# Side-chain swaps in a nanobody against an anti-sigma factor antagonist

The target is an anti-sigma factor antagonist from Eubacteriales.

Target sequence: MQITHESYEDRLVLHYCGELDHHAARQAMDYAENLAVLYPSVRFMLDLSGLTFMDSSGLAVVLNLYRILQRSGRTMAVYGCPKQPLRVFQAAGIPKIIPFEEEVTC

Starting nanobody, numbered sequentially along the chain: DVQLVESGGGLVQPGGSLRLSCAASGFTSSLSPMGWFRQAPGKEREFIGAIVLSGGRTFYAVSVKGRFTISRDNSKNTLYLQMNSLRPEDTAVYYCAAVPPTYTVSERNSFYWGQGTLVTVSS

Predicted starting complex, target first:
């Protein structure tokens, strides 16, 4: 699994690529948390278009990141979520909590 | 491997100024963001400020805003912290930190820290 990010004036785009499962979840979460510390006032755009697989551990990463950002008054939305991960999120009711959008404009 | 090395710490009187440097090596691409943290004895590590590569945008903690300035020399891959109007409560070990623009989960580190440099503000 590979993670990249780009920063812009008002936002940070975070790209998760590959399999977001129990093997990758902790380190994927740590990377995102470290960015949130170093970017204290920007909104997050989470691009999942590169995911090939996700399980409940990956769901926890996305939800926990959203909650951390919310505590500091920041927003996050999920972009480009593929079919298999989207089913996992939908089964858990996550789109009712976190905005899901179809495309990332970066 | 990435290494971050802080320098420039020392003893300074209240109201004085000090400039810290953080040299980054071992990266194949530019780091963004890079930032400064500090830890006083018996306290948790505190965010000071950060700089992003693109456009040189800076962020500061309220406790240091207006007194501290972060800058970066991209040609030397070096981060600076200019500290002015220093107070005894600024006494701490100062750490440089960086996030790589690309991270592969099999790697051990997703966040890099320097060894720290001590700043003492005392009369």
């Amino acid at each position: 699994m590979q993670i990249t990010h780009e920063s812009y004036e008002d936002r940070l785009v975070l790209h998760y690529c590959g399999e977001l499962d129990h093997h990758a979840a902790r380190q994927a979460m740590d990377y995102a948390e470290n960015l949130a510390v170093l970017y204290p006032s920007v909104r997050f755009m989470l691009d999942l278009s590169g995911l090939t697989f996700m399980d409940s551990s990956g769901l926890a990463v996305v939800l926990n990141l959203y909650r951390i950002l919310q505590r500091s008054g920041r927003t996050m939305a999920v972009y480009g979520c593929p079919k298999q991960p989207l089913r996992v999120f939908q089964a858990a009711g996550i789109p009712k909590i976190i905005p899901f959008e179809e495309e990332v404009t970066c | 491997d990435v290494q971050l090395v802080e320098s420039g710490g020392g003893l300074v009187q209240p109201g004085g100024s000090l400039r810290l440097s953080c040299a980054a090596s071992g990266f194949t691409s530019s780091l963004s963001p890079m930032g400064w943290f500090r830890q006083a004895p018996g306290k948790e590590r505190e965010f000071i400020g950060a700089i992003v590569l693109s456009g040189g945008r800076t962020f500061y903690a309220v406790s240091v805003k207006g007194r501290f300035t972060i800058s970066r020399d991209n040609s030397k891959n070096t981060l600076y912290l200019q500290m002015n109007s220093l107070r005894p409560e600024d006494t701490a070990v100062y750490y440089c930190a960086a996030v790589p623009p690309t991270y592969t989960v099999s790697e051990r580190n997703s966040f890099y820290w320097g060894q720290g440099t001590l700043v003492t503000v005392s009369s």

All structures and binding outcomes here are computed, not measured.

## 1. T102H and S110N

The CDR3 swaps T102H and S110N are predicted to be tolerated, with no clear gain. His102 keeps threonine's contact with target Thr4 but loses Gln2. Asn110 still rests on target Tyr31 and adds hydrogen bonds to Gln27 and Asn34 in the same helix. The extra bonds bring the pair no net benefit, so the starting design remains the parent.

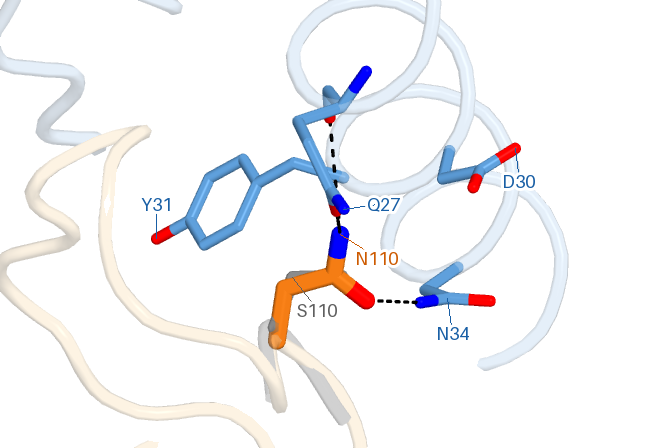
S110N beside target Gln27, Tyr31 and Asn34, with the old side chain gray, the new one orange and target residues blue. Here and below, any dashes link polar atoms that lie close in one sampled model; the text follows the consensus of the predictions, so the two can differ.

## 2. Y103M

Predicted affinity decreases with Y103M in CDR3. Like tyrosine, methionine pairs its backbone with target Ile3 and lies against Ile3, Gln27 and Tyr31. The unchanged partners do not explain the loss, though a flat ring may fill this space between strand and helix better than a flexible chain.

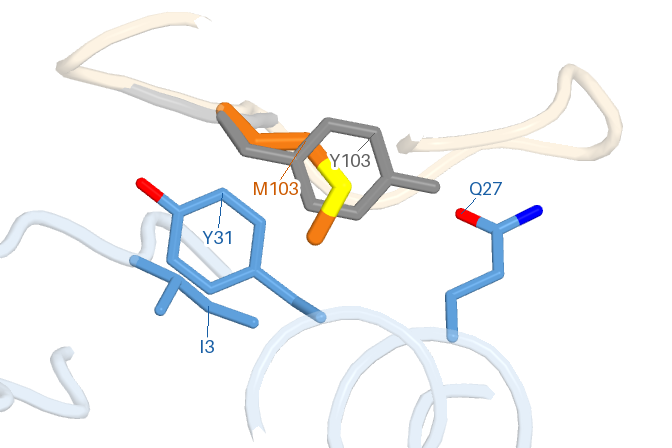
Y103M with target Ile3, Gln27 and Tyr31.

## 3. S110R

S110R is predicted to be severely damaging. The parent's small serine sits against target Tyr31, whereas the arginine candidate cannot be placed reliably on the target. A long, charged side chain may be hard to accommodate so close to the helix.

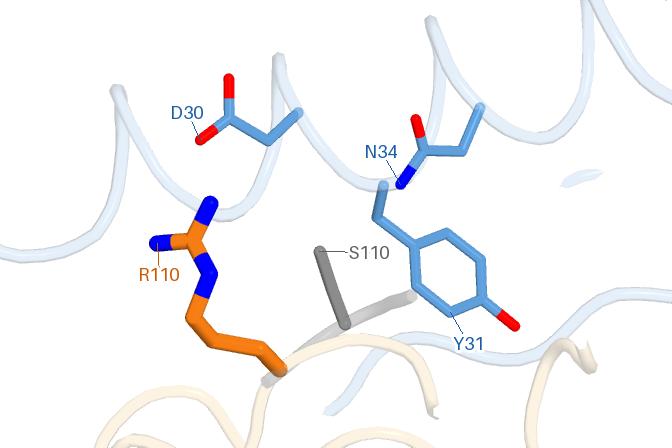
S110R with target Asp30, Tyr31 and Asn34.

## 4. P33F and V105I

With P33F in CDR1 and V105I in CDR3, the candidate is less likely to bind, by the model. In the parent, Pro33 touches target Leu38 and Tyr39, while Val105 nestles among target Met1, Ala24 and Gln27. Both swaps add bulk, but the new complex is too uncertain to show crowding at either site.

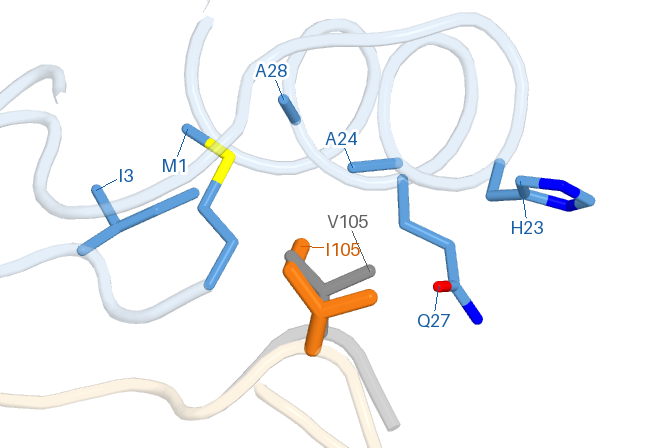
V105I with target Met1, Ala24, Gln27 and their neighbors.

## 5. P101K and Y103F

Together, the CDR3 swaps P101K and Y103F are predicted to be advantageous. Lys101 keeps the backbone pairing with target His5, packs against that residue and adds hydrogen bonds to His5 and Tyr31. Unlike proline, lysine has a backbone NH to donate, which may suit the target's strand.

Phe103 retains the backbone bond to target Ile3 and the packing against Gln27 and Tyr31, though it stops packing against Ile3. Binder Ser110 also gains a hydrogen bond to target Asn34. Neither swap can take sole credit, and both pass into the new parent.

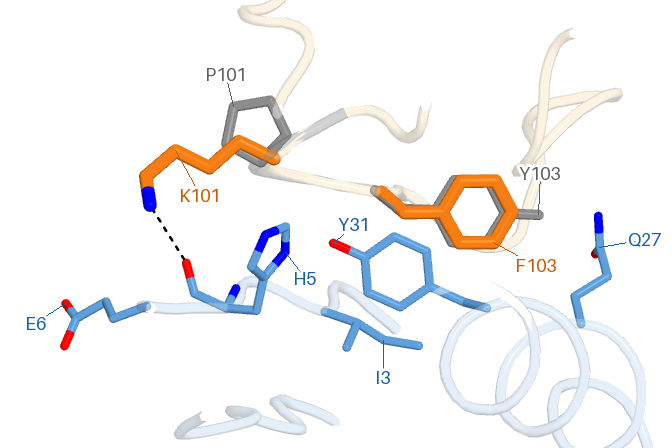
P101K and Y103F with target Ile3, His5, Gln27 and Tyr31.

## 6. E107I and S110G

Predicted affinity is essentially unchanged by E107I and S110G in CDR3. Ile107 loses a backbone hydrogen bond to target Gln27, and Gly110 gives up the bond to target Asn34 and only grazes Tyr31. New hydrogen bonds from binder Thr102 and Thr104 to the target strand may compensate. The parent is kept.

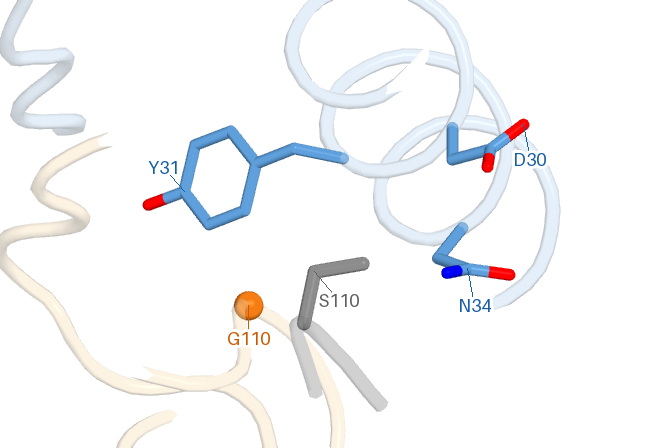
S110G with target Asp30, Tyr31 and Asn34.

## 7. V105G

The V105G candidate is inferior by the score. Valine pairs its backbone with target Met1 and packs against Met1, Ala24 and Gln27, while glycine merely brushes Met1 and Gln27. Removing the side chain probably costs hydrophobic contact and loosens this stretch of CDR3.

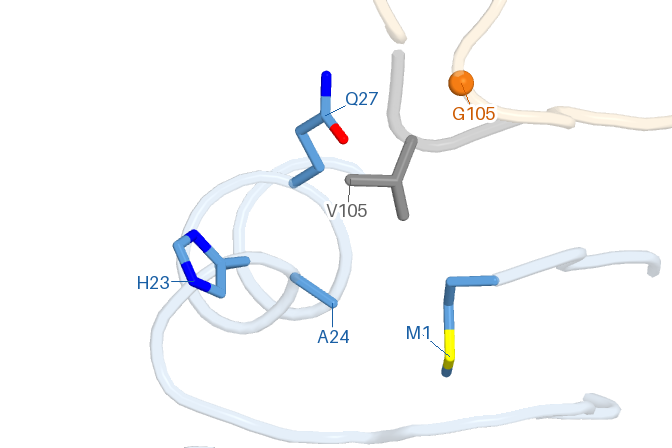
V105G with target Met1, Ala24 and Gln27.

## 8. F103T

Predicted affinity decreases sharply with F103T. Threonine preserves the backbone bond to target Ile3 and touches Ile3 and Tyr31, but no longer reaches Gln27. Binder Ser110 also loses its bond to target Asn34. Taken with the methionine result, this suggests that position 103 needs a broad aromatic surface as well as backbone pairing.

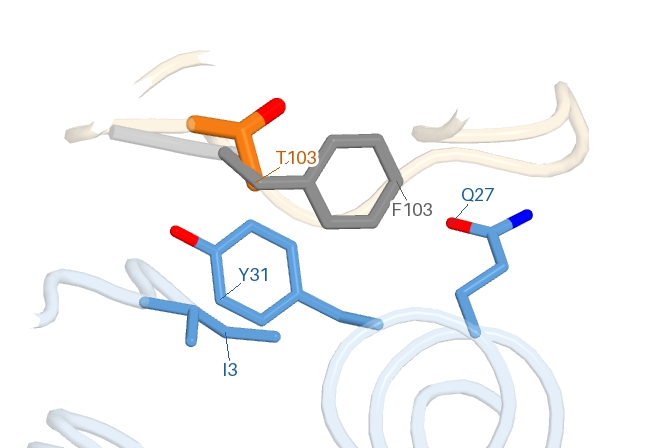
F103T with target Ile3, Gln27 and Tyr31.

## 9. V99F

V99F, at the start of CDR3, is predicted to be damaging. Phenylalanine keeps valine's contacts with target Tyr31, Leu35 and Leu38 and adds Asn34. However, binder Lys101 loses a hydrogen bond to the target's His5 backbone, and binder Ser110 loses its bond to Asn34. The ring may gain its reach by displacing its neighbors.

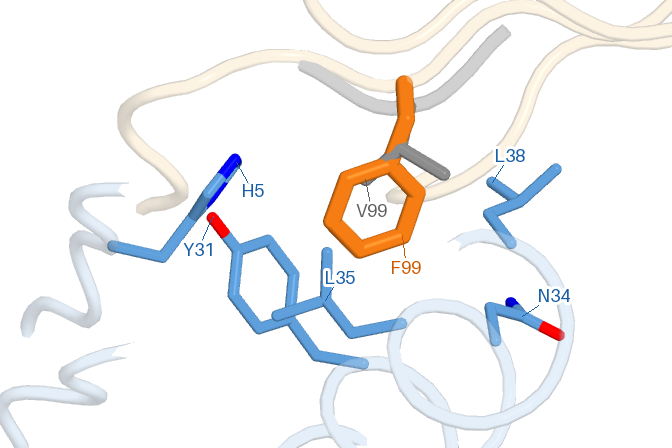
V99F with target Tyr31, Asn34, Leu35 and Leu38.

## 10. T102V and S110A

By the model, T102V with S110A makes binding less likely. Each swap removes a hydroxyl. Val102 still lies against target Gln2 and Thr4, and Ala110 against target Tyr31, but the hydrogen bond to Asn34 disappears. The glycine candidate lost that bond without a net penalty, so it is an incomplete explanation, and Val102 may contribute.

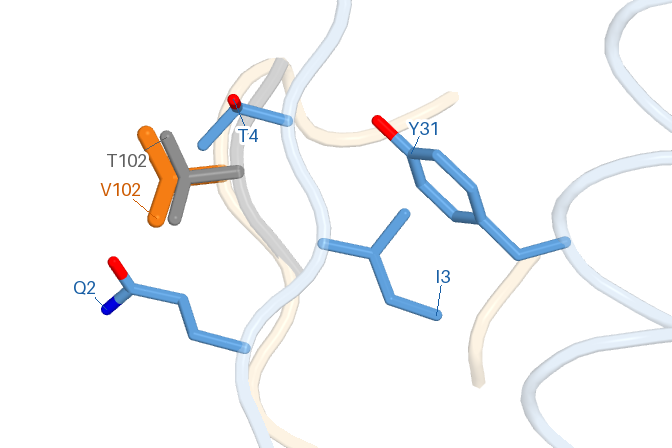
T102V with target Gln2, Ile3 and Thr4.

## 11. R57I

In CDR2, R57I is predicted to be tolerated. Isoleucine cannot make arginine's hydrogen bonds to target Ser7 and Tyr8, yet it maintains the packing against Tyr8 and Glu9. Those bonds seem to add little, perhaps because water competes for them. The parent keeps arginine.

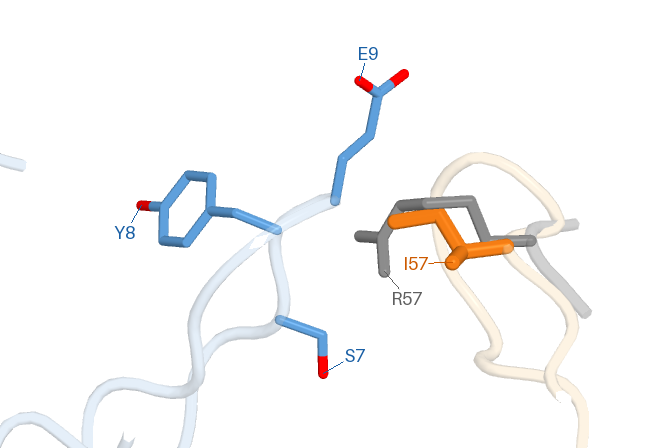
R57I with target Ser7, Tyr8 and Glu9.

## 12. P33K and T102N

Combining P33K and T102N gives a candidate far inferior by the score. In the parent, Pro33 meets target Leu38 and Tyr39, and Thr102 meets target Gln2 and Thr4. No dependable arrangement emerges for the replacements. A charge beside the greasy Leu38 patch is a plausible problem, but the swaps cannot be separated.

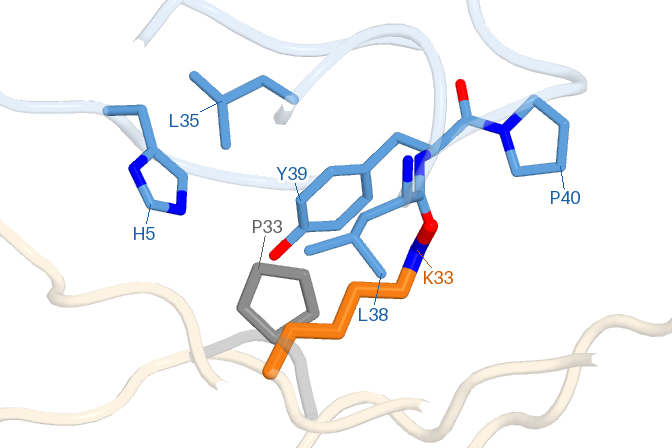
P33K with target His5, Leu38 and Tyr39.

## 13. R57F and S110M

Predicted affinity decreases when R57F accompanies S110M. Phe57 stays against target Tyr8 and Glu9 without arginine's hydrogen bonds. Met110 spreads over target Gln27, Asp30 and Tyr31 but drops the Asn34 bond, and binder Lys101 loses a bond to target His5. Added bulk at either site could be responsible.

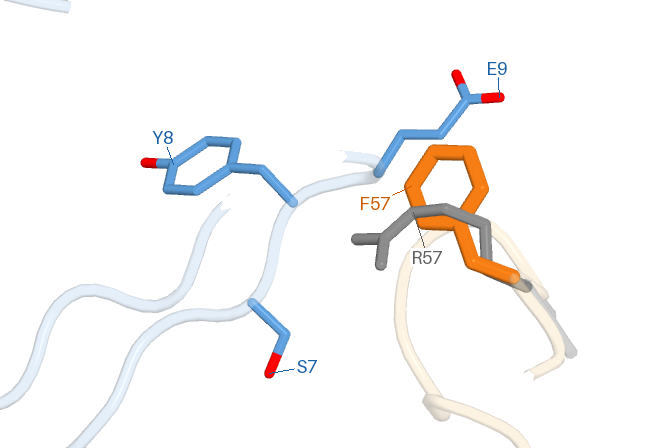
R57F with target Ser7, Tyr8 and Glu9.

## 14. F103V and T104P

The adjacent CDR3 swaps F103V and T104P are predicted to be highly damaging. The parent's Phe103 lies against target Gln27 and Tyr31, while its Thr104 only skims target Met1 and Gln2. The new contacts are too uncertain to read. Losing the ring fits the earlier results at 103, and proline may also distort the nearby backbone pairing.

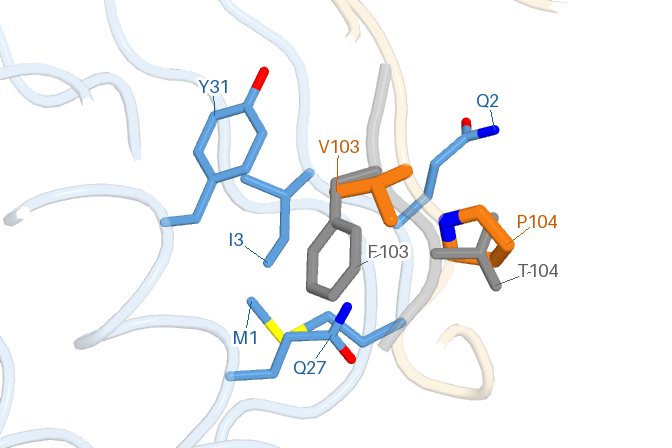
F103V and T104P with target Gln2, Ile3, Gln27 and Tyr31.

## 15. P33I and F111L

Predicted affinity increases with P33I in CDR1 and F111L in CDR3. Ile33 keeps target Tyr39 and trades Leu38 for His5, while Leu111 keeps target Asn34 and releases Leu38. Binder Pro100 gains packing against target Tyr31, and binder Thr102 a hydrogen bond to target Thr4. The loops may seat better overall, though which swap matters is unresolved. Both are carried forward.

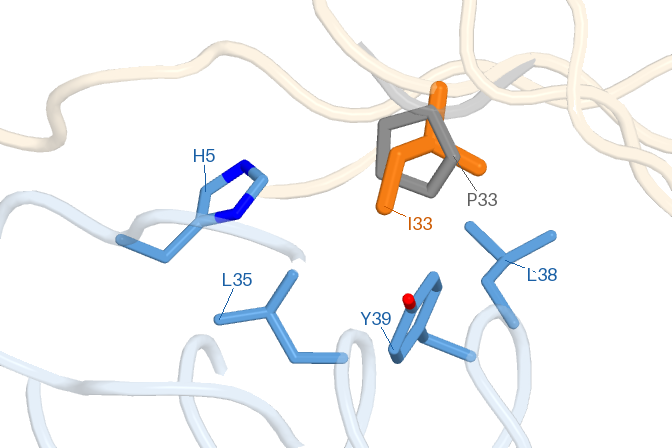
P33I with target His5, Leu35, Leu38 and Tyr39.

## 16. V99I

V99I is superior by the score and joins the parent. Isoleucine retains target Tyr31, Leu35 and Leu38 and extends to Asn34. Phenylalanine reached the same residues in an earlier parent, but this time no contacts are lost elsewhere. One extra carbon appears to fill the available space without disturbing the loop.

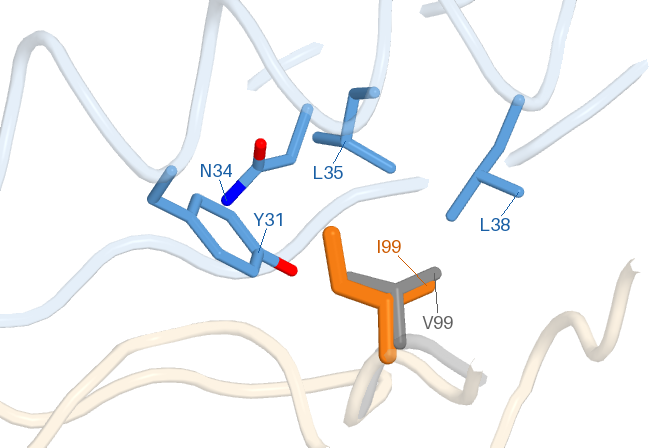
V99I with target Tyr31, Asn34, Leu35 and Leu38.

## 17. I33L and I99V

A candidate carrying I33L and I99V is less likely to bind, by the model. Leu33 touches target Leu38 in place of His5, and Val99 loses target Asn34 and Leu35. Undoing the previous gain probably explains at least part of the decline, leaving leucine's own effect unclear.

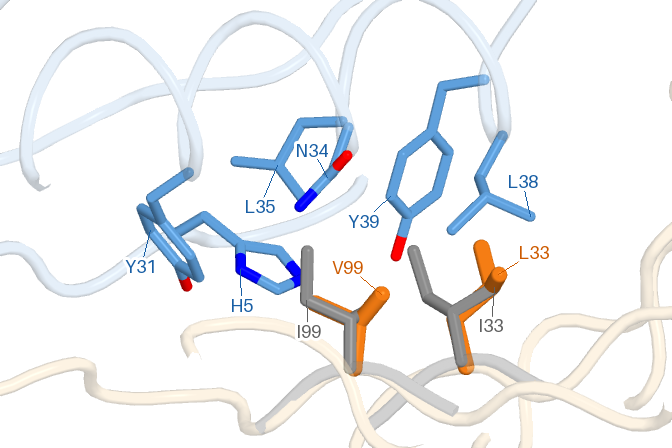
I33L and I99V with target His5, Asn34, Leu35, Leu38 and Tyr39.

## 18. R57F

On its own, R57F is predicted to be damaging. In this parent Arg57 touches only target Glu9, whereas phenylalanine also meets Tyr8 and Tyr39, and binder Phe47 loses target Val37. These contacts offer no clear explanation. Since isoleucine was tolerated earlier, the ring's shape is a likelier cause than the missing charge.

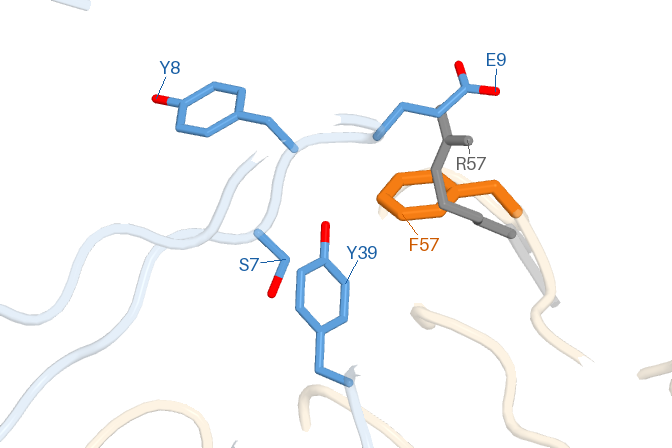
R57F with target Ser7, Tyr8, Glu9 and Tyr39.

## The final design

Candidate 16 is the best overall, carrying P33I, V99I, P101K, Y103F and F111L. It is far superior to the start by the score, and its interface is predicted with confidence.

Final sequence: DVQLVESGGGLVQPGGSLRLSCAASGFTSSLSIMGWFRQAPGKEREFIGAIVLSGGRTFYAVSVKGRFTISRDNSKNTLYLQMNSLRPEDTAVYYCAAIPKTFTVSERNSLYWGQGTLVTVSS

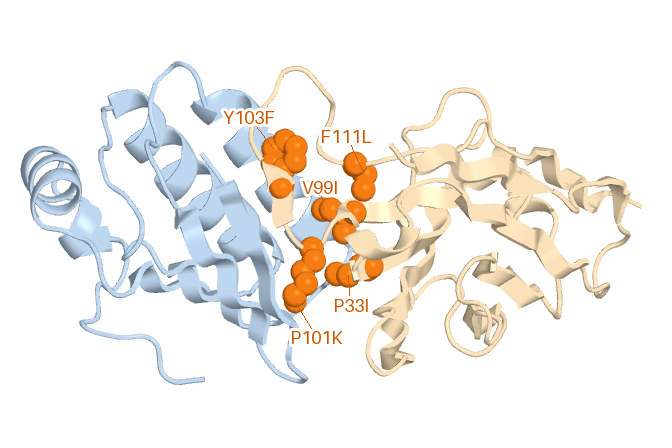
The final complex, with the target pale blue, the binder pale orange and side chains that differ from the start as orange spheres.

## What this target wants from a binder

The predictions favor a CDR3 that runs along the target's N-terminal strand while covering the neighboring helix. Binder positions 101, 103 and 105 pair their backbones with target His5, Ile3 and Met1. The preferred side chains are an aromatic ring at 103, a compact hydrophobe such as valine at 105, and isoleucine at 99 against the helix from target Tyr31 to Leu38. Binder Lys101 is favored in combination with Phe103, as is Ile33 with Leu111.

Around target Val37, Leu38 and Tyr39, the modelled binder presents a hydrophobic face made of Ile33, Ala50, Val52, Phe59 and the framework's Phe37 and Phe47. There is some latitude at binder position 57, which accepts arginine or isoleucine, and at 110, where asparagine and glycine are each tolerated within a pair of swaps.

The predictions argue against losing the binder's ring at 103, and against glycine at 105, arginine at 110 and phenylalanine at 57 or 99. Lysine and phenylalanine at 33 are suspect too, though each appears only alongside another swap. Added bulk is favored where it leaves the strand pairing and neighboring contacts in place, and touching more of the target is not enough by itself.